# Designing a minibinder for a bacterial glutaredoxin

The target is a bacterial glutaredoxin: MVTIYTKDYCPYCVQAKNLFTSLGVEFTEVDVTNNPDILMEIVEKTRMRTVPQIFIGDTFLGGYTDVAALHAEGKLLPMLEAK

The starting binder is: SPEVEAYVDPIMAELEKRGVEGLSPEEQYKAMVEAYTAVTPPRPITDPKMIHRVMVRLIERAAAKYGLNAKALRRAYRRHISLPGDDDDDNN

A model of the two together, with the target as the first chain:
Amino acid sequence: MVTIYTKDYCPYCVQAKNLFTSLGVEFTEVDVTNNPDILMEIVEKTRMRTVPQIFIGDTFLGGYTDVAALHAEGKLLPMLEAK
Amino acid sequence: SPEVEAYVDPIMAELEKRGVEGLSPEEQYKAMVEAYTAVTPPRPITDPKMIHRVMVRLIERAAAKYGLNAKALRRAYRRHISLPGDDDDDNN
Repeated sequence: MVTIYTKDYCPYCVQAKNLFTSLGVEFTEVDVTNNPDILMEIVEKTRMRTVPQIFIGDTFLGGYTDVAALHAEGKLLPMLEAK
Repeated sequence: SPEVEAYVDPIMAELEKRGVEGLSPEEQYKAMVEAYTAVTPPRPITDPKMIHRVMVRLIERAAAKYGLNAKALRRAYRRHISLPGDDDDDNN
């Protein structure tokens, strides 16, 4: 299961959702714009202060930069199928 | 670059339809992202550096065309791609 942590009006979040949609991959969006407890939890867990933050199950893939690189290398879909 | 302008051109056209009159810089930025979202769904931008270049160039072109505050728009852009804790960056 793909989970994408997003903020409102974030262009990278838009592109992350577009990427998974274009691949036919279902995802859950967790909007953290007005949820400070969720924000702090994710920052403490991942040590990243940017959005999006993208997970497969409990595995953190990184931000859009990291996921786009995995996709370009042909690694993203195999990781999703291994679940 | 012609590639960046090709992405920005349709966003500018969409933004013009929506209008920016009487909007605060925050509202202007939100309109820019709404325009961006409206014209990008058919083909995702898979290069993260291109996303940044498109947004920076969109802000530059819109600020020049409509007389907007580019610094305020870039500040709004940074706020919307970062988690809280960055508000002190303005003073540092």

All structures and effects on binding are computed estimates, and none has been tested by experiment.

## P84→F

What consequence does P84→F, in the binder's tail loop, have for binding?

Result: None is predicted, and the starting design remains the current lead. Proline touches target L39, whereas the larger phenylalanine reaches M40, V43 and R49. Covering more surface brings no evident gain here.

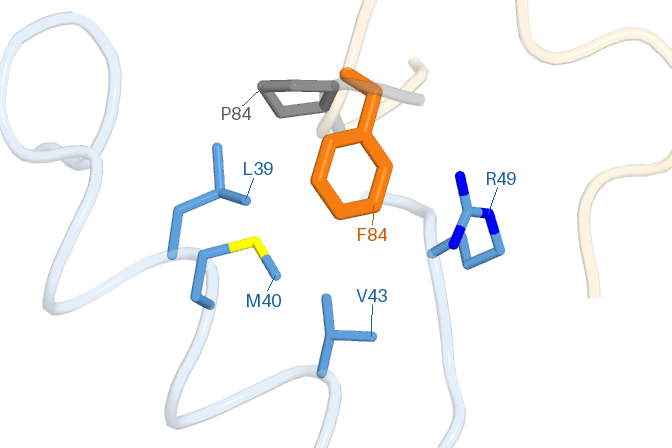
P84→F beside target L39, M40, V43 and R49, with the old side chain gray, the new one orange and target residues blue. Dashes in these pictures mark polar contacts in a single prediction; the discussion ignores those that don't recur across predictions.

## I51→H

Would I51→H, in binder helix 3, make a stronger or a weaker candidate?

Result: Weaker, the model suggests, so I51 stays. Isoleucine nestles among target P11, Y12, Q15 and Y64, but histidine keeps only the tyrosines. Despite new contacts elsewhere, binder Y36 loses its hydrogen bonds to target P11 and Q15. A flat, polar ring probably suits this largely nonpolar site poorly.

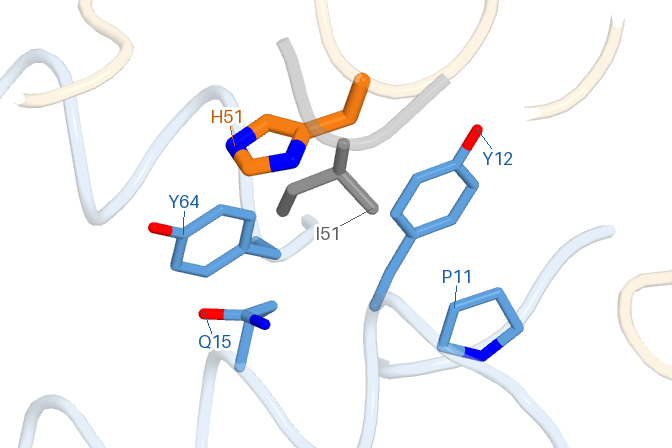
I51→H with target P11, Y12, Q15 and Y64.

## S82→D

Would S82→D, in the tail loop, be a step backward for this binder?

Result: More like standing still, by prediction, and S82 is retained. Both residues hydrogen-bond to target K7 through their backbone, which may explain the tolerance. Binder L83 also picks up target T50, without apparent benefit.

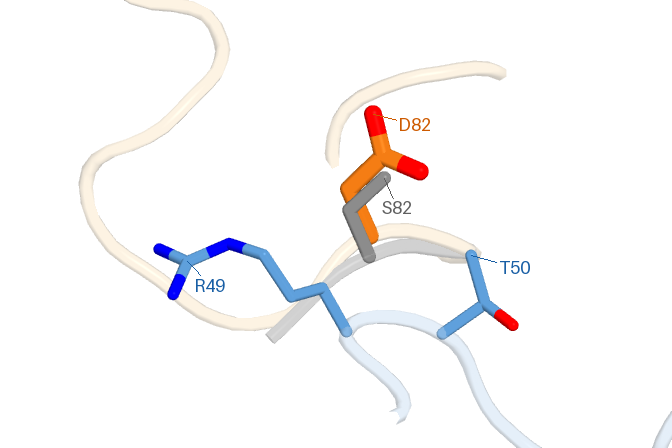
S82→D with target R49 and T50.

## R79→I

How does R79→I, in helix 4, affect binding?

Result: Predicted binding is unchanged, so the current lead stands. This position also bonds to target K7 through its backbone, and isoleucine does so just as arginine does. The positive charge appears dispensable.

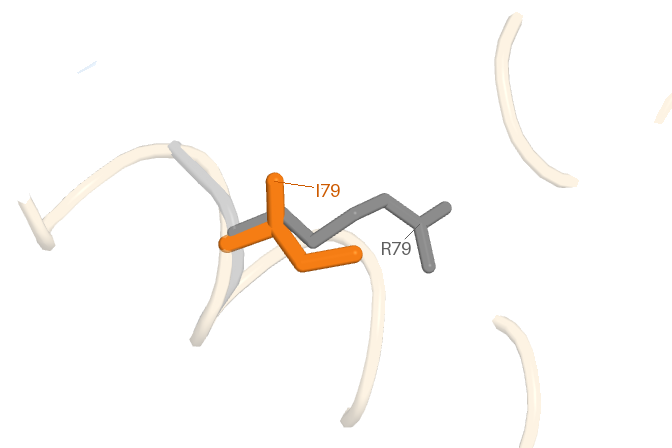
R79→I, with no target residue near enough to show.

## E21→G

Is the E21→G variant a stronger or a weaker candidate?

Result: Neither; it is modeled as equivalent and is set aside. Neither glutamate nor glycine at this loop position has a lasting contact with the target.

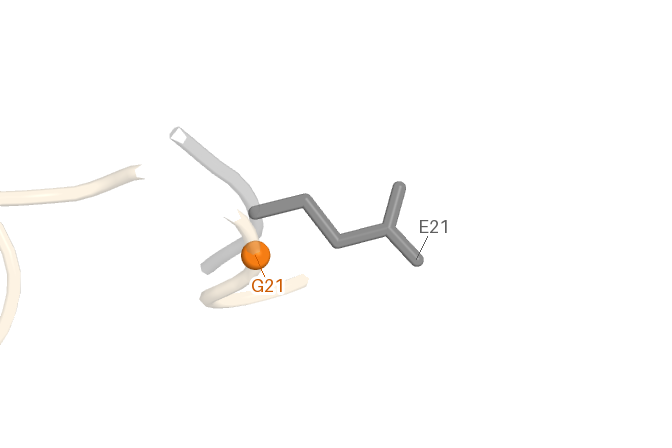
E21→G, with no target residue within drawing range.

## P41→A + T46→E

Would P41→A + T46→E, in helix 2 and the following loop, set the binder back?

Result: No, it is a predicted step forward and becomes the current lead. Position 41 only grazes target N18 before and after. T46 brushes target Y64 and A68, whereas E46 makes a backbone hydrogen bond to Y64 as binder I45 loses its own. The loop may settle more comfortably, but neither change can be credited alone.

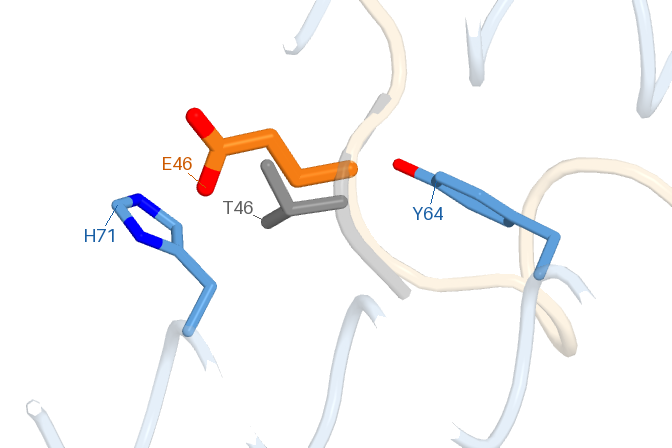
T46→E with target Y64 and H71.

## D87→E

What does D87→E, in the acidic tail, do to binding?

Result: Essentially nothing in the model, so D87 stays. Neither acid holds a steady contact with the target. Binder L83 slips away from target K7 and V51 at no evident cost.

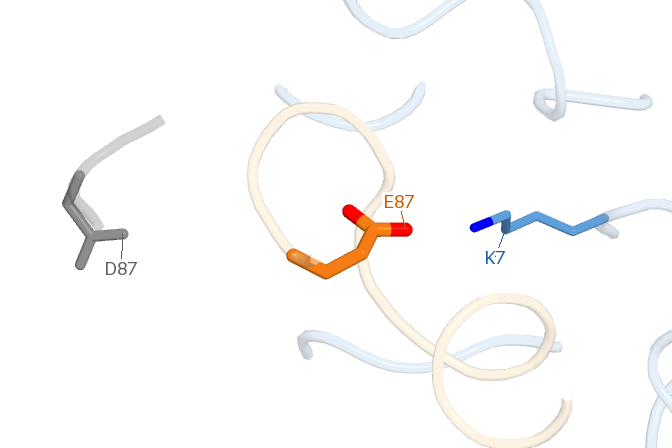
D87→E near target K7, with the old binder overlaid on the new pose.

## I51→L

Would I51→L strengthen or weaken the candidate?

Result: It is predicted to weaken it, and the change is dropped. Leucine keeps target P11, Y12 and Q15 but misses Y64, while binder I45 and L83 lose side-chain contact with target Q15 and K7, respectively. Histidine also fares worse, so this helix 3 site seems to need isoleucine's shape as well as its hydrophobicity.

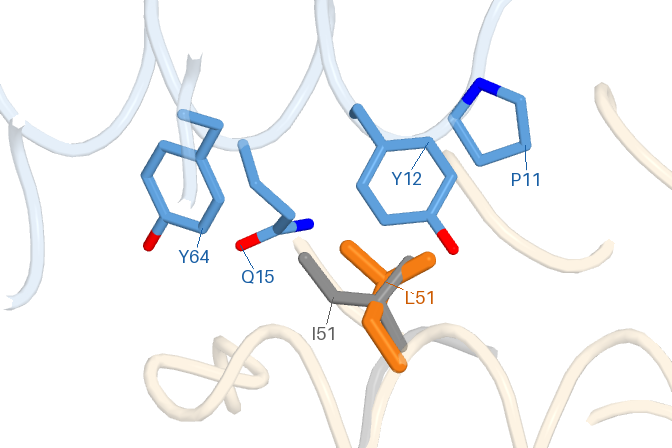
I51→L with target P11, Y12, Q15 and Y64.

## E46→M + M55→H + L83→M

Is E46→M + M55→H + L83→M a step backward?

Result: Yes, modeled binding worsens, and the current lead is kept. In the loop, M46 retains the backbone bond to target Y64 and adds L19. In helix 3, H55 still meets target P11, though with a more polar side chain. In the tail, M83 trades target K7 and I42 for Q53. Binder Y36 also loses its hold on target P11 and V14, which may matter, but no single change can be blamed.

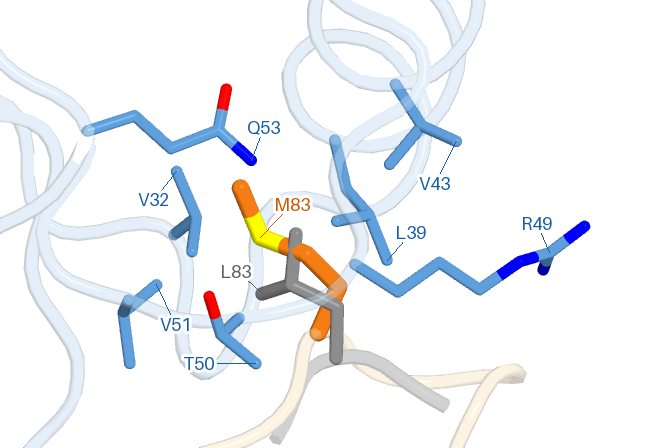
L83→M with target V32, L39, V43, R49, T50, V51 and Q53.

## I81→V

What consequence does I81→V, in helix 4, have for binding?

Result: None is expected, and I81 remains. Valine preserves both the contact with target Y12 and the backbone-to-backbone hydrogen bond with V51. The smaller branched side chain appears sufficient.

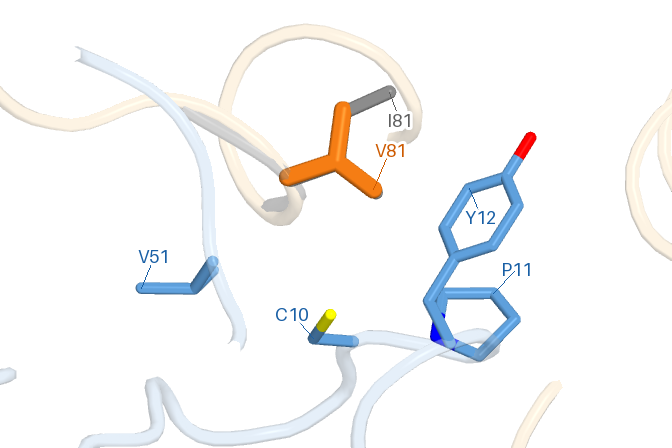
I81→V with target C10, P11, Y12 and V51.

## V33→M + P84→F + D87→E

Would V33→M + P84→F + D87→E give a stronger or a weaker candidate?

Result: Stronger, according to the prediction, and it becomes the current lead. In helix 2, the longer M33 extends valine's contact with target Y9 to P11. F84 keeps target L39 and adds M40, V43 and R49, while E87 has no steady partner. Both tail changes were neutral alone in earlier designs, which hints at M33, but the combination could be what matters.

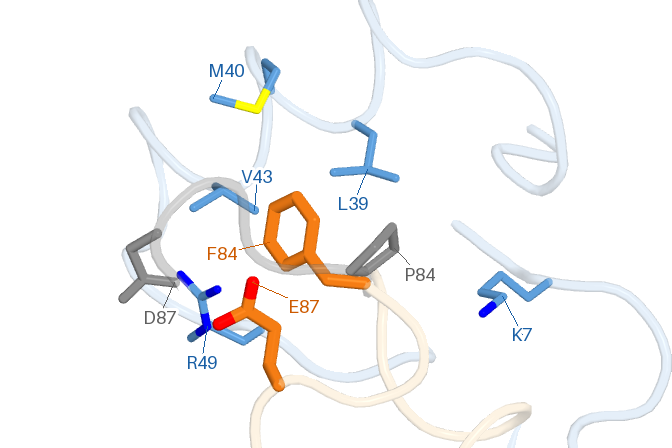
P84→F + D87→E with target K7, L39, M40, V43 and R49.

## K30→W

Would K30→W, in helix 2, be a setback?

Result: No, the prediction stays about level, and K30 is kept. Lysine and tryptophan both lie against target Y9. The large aromatic ring finds no additional partner.

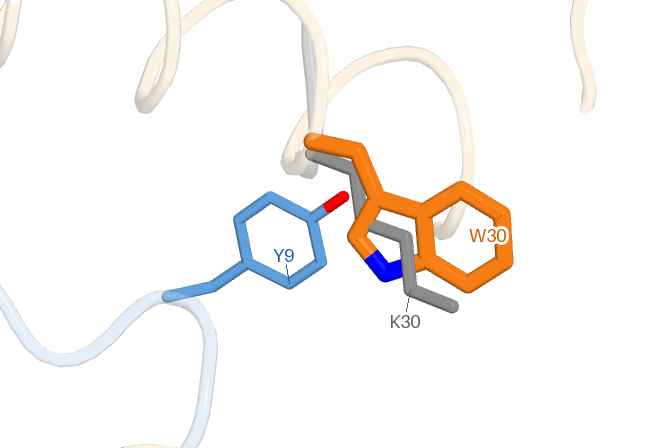
K30→W with target Y9.

## T37→L + P48→E + F84→L

How does binding respond to T37→L + P48→E + F84→L?

Result: It is predicted to weaken, so all three are discarded. In helix 2, L37 meets target V14 just as threonine does. In helix 3, E48 keeps target Y64 and T65 but exchanges A68 for Y12, and in the tail L84 gives up L39 and M40. Binder Y36 again loses its hydrogen bonds to target P11 and Q15. These losses plausibly contribute, though the changes cannot be separated.

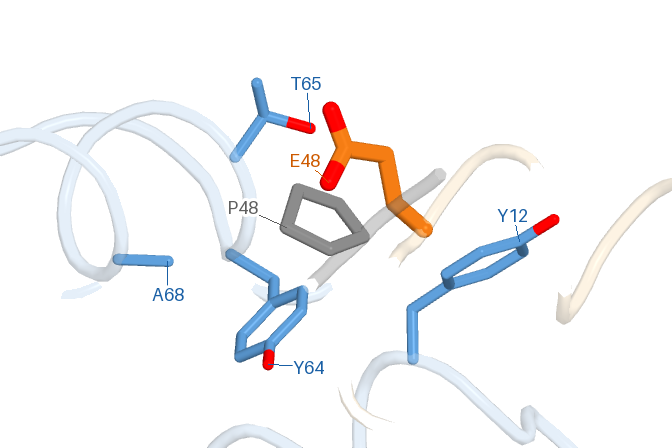
P48→E with target Y12, Y64, T65 and A68.

## H52→K

Is the H52→K variant, altered in helix 3, stronger or weaker?

Result: Stronger in the model, and it takes over as the current lead. Both side chains only skim target Y12, and binder L83 loses its contact with target T50. The contacts do not explain the gain.

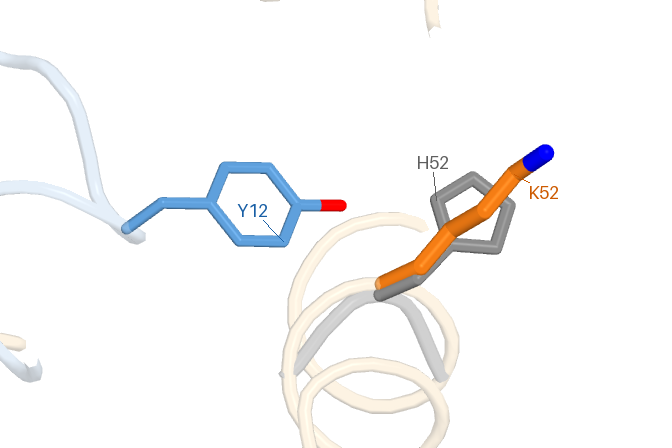
H52→K with target Y12.

## L83→K

Would L83→K, in the tail loop, be a step backward?

Result: Yes, predicted binding worsens, and L83 stays. Lysine keeps target L39 and R49, including the backbone bond to R49, but loses I42, V43 and V51. A charged side chain probably fits badly in this hydrophobic patch, especially beside an arginine.

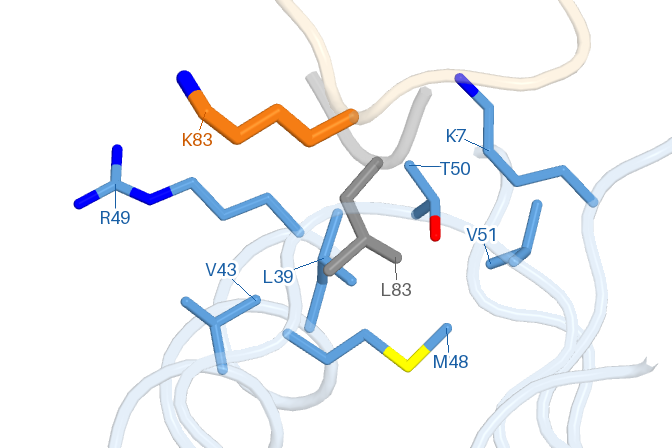
L83→K with target K7, L39, V43, M48, R49, T50 and V51.

## Y36→E + I45→T

What does Y36→E + I45→T, in helix 2 and the following loop, mean for binding?

Result: Binding is predicted to become much weaker, and the variant is rejected. Y36 covers target P11, V14 and Q15 and hydrogen-bonds to Q15 and the P11 backbone, whereas glutamate hardly reaches Q15. T45 still touches target Q15, but its backbone bond moves from there to Y64. Binder T37 and T40 lose their hold on the same target helix, although binder E34 gains target Y9. Losing the tyrosine is a likely cause, but it is not tested alone.

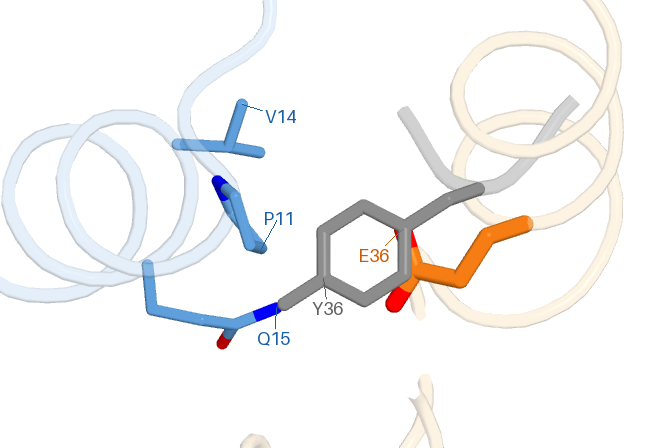
Y36→E with target P11, V14 and Q15.

## V56→R

Would V56→R, in helix 3, make a stronger or a weaker candidate?

Result: Stronger, the model indicates, and it becomes the current lead. Neither valine nor arginine has a lasting contact with the target, so any benefit is presumably indirect.

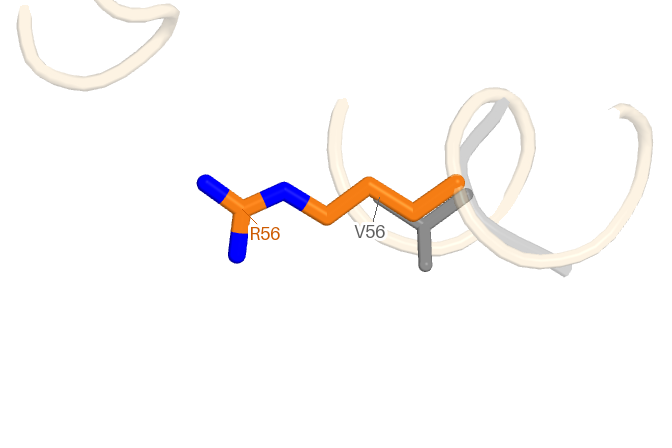
V56→R, with no target residue close enough to draw.

## The final design

The best design carries V33→M + P41→A + T46→E + H52→K + V56→R + P84→F + D87→E and is predicted to bind far better than the start.

Its sequence is: SPEVEAYVDPIMAELEKRGVEGLSPEEQYKAMMEAYTAVTAPRPIEDPKMIKRVMRRLIERAAAKYGLNAKALRRAYRRHISLFGDEDDDNN

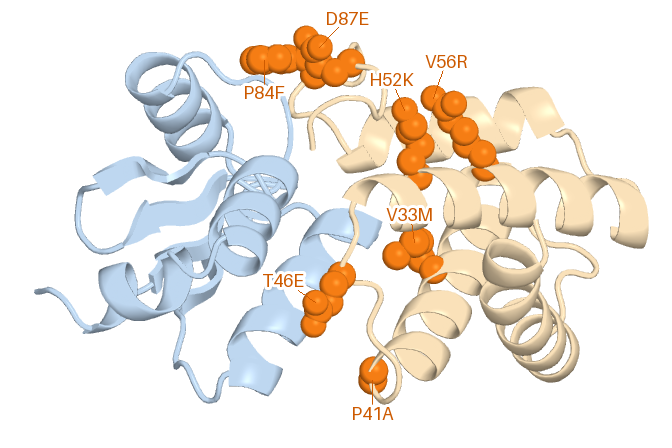
The final complex, with the target pale blue, the binder pale orange and the changed side chains as orange spheres.

## What this target wants from a binder

The predictions favor close packing around target Y9, P11, Y12, V14, Q15 and Y64. Binder Y36 supplies both an aromatic ring and hydrogen bonds there, and I51 supplies a shape that neither leucine nor histidine matches. Binder Y29, M33, M55 and Y77 add nonpolar and aromatic surface, while P48 rests on target Y64, T65 and A68.

On the patch around target L39, V43 and V51, the models favor leucine at binder position 83, with F84 alongside. Binder positions 79, 81 and 82 make backbone hydrogen bonds and tolerate the changes tried. In the final model, binder D86 and E87 also form salt bridges with target R49, and D89 and N92 reach target Y12, though the value of these contacts is not isolated. Lysine at binder 52 and arginine at 56 are each favored for reasons the contacts leave open.

The predictions argue against reshaping I51, placing lysine at 83, or making changes that loosen Y36, a feature shared by several of the poorer variants.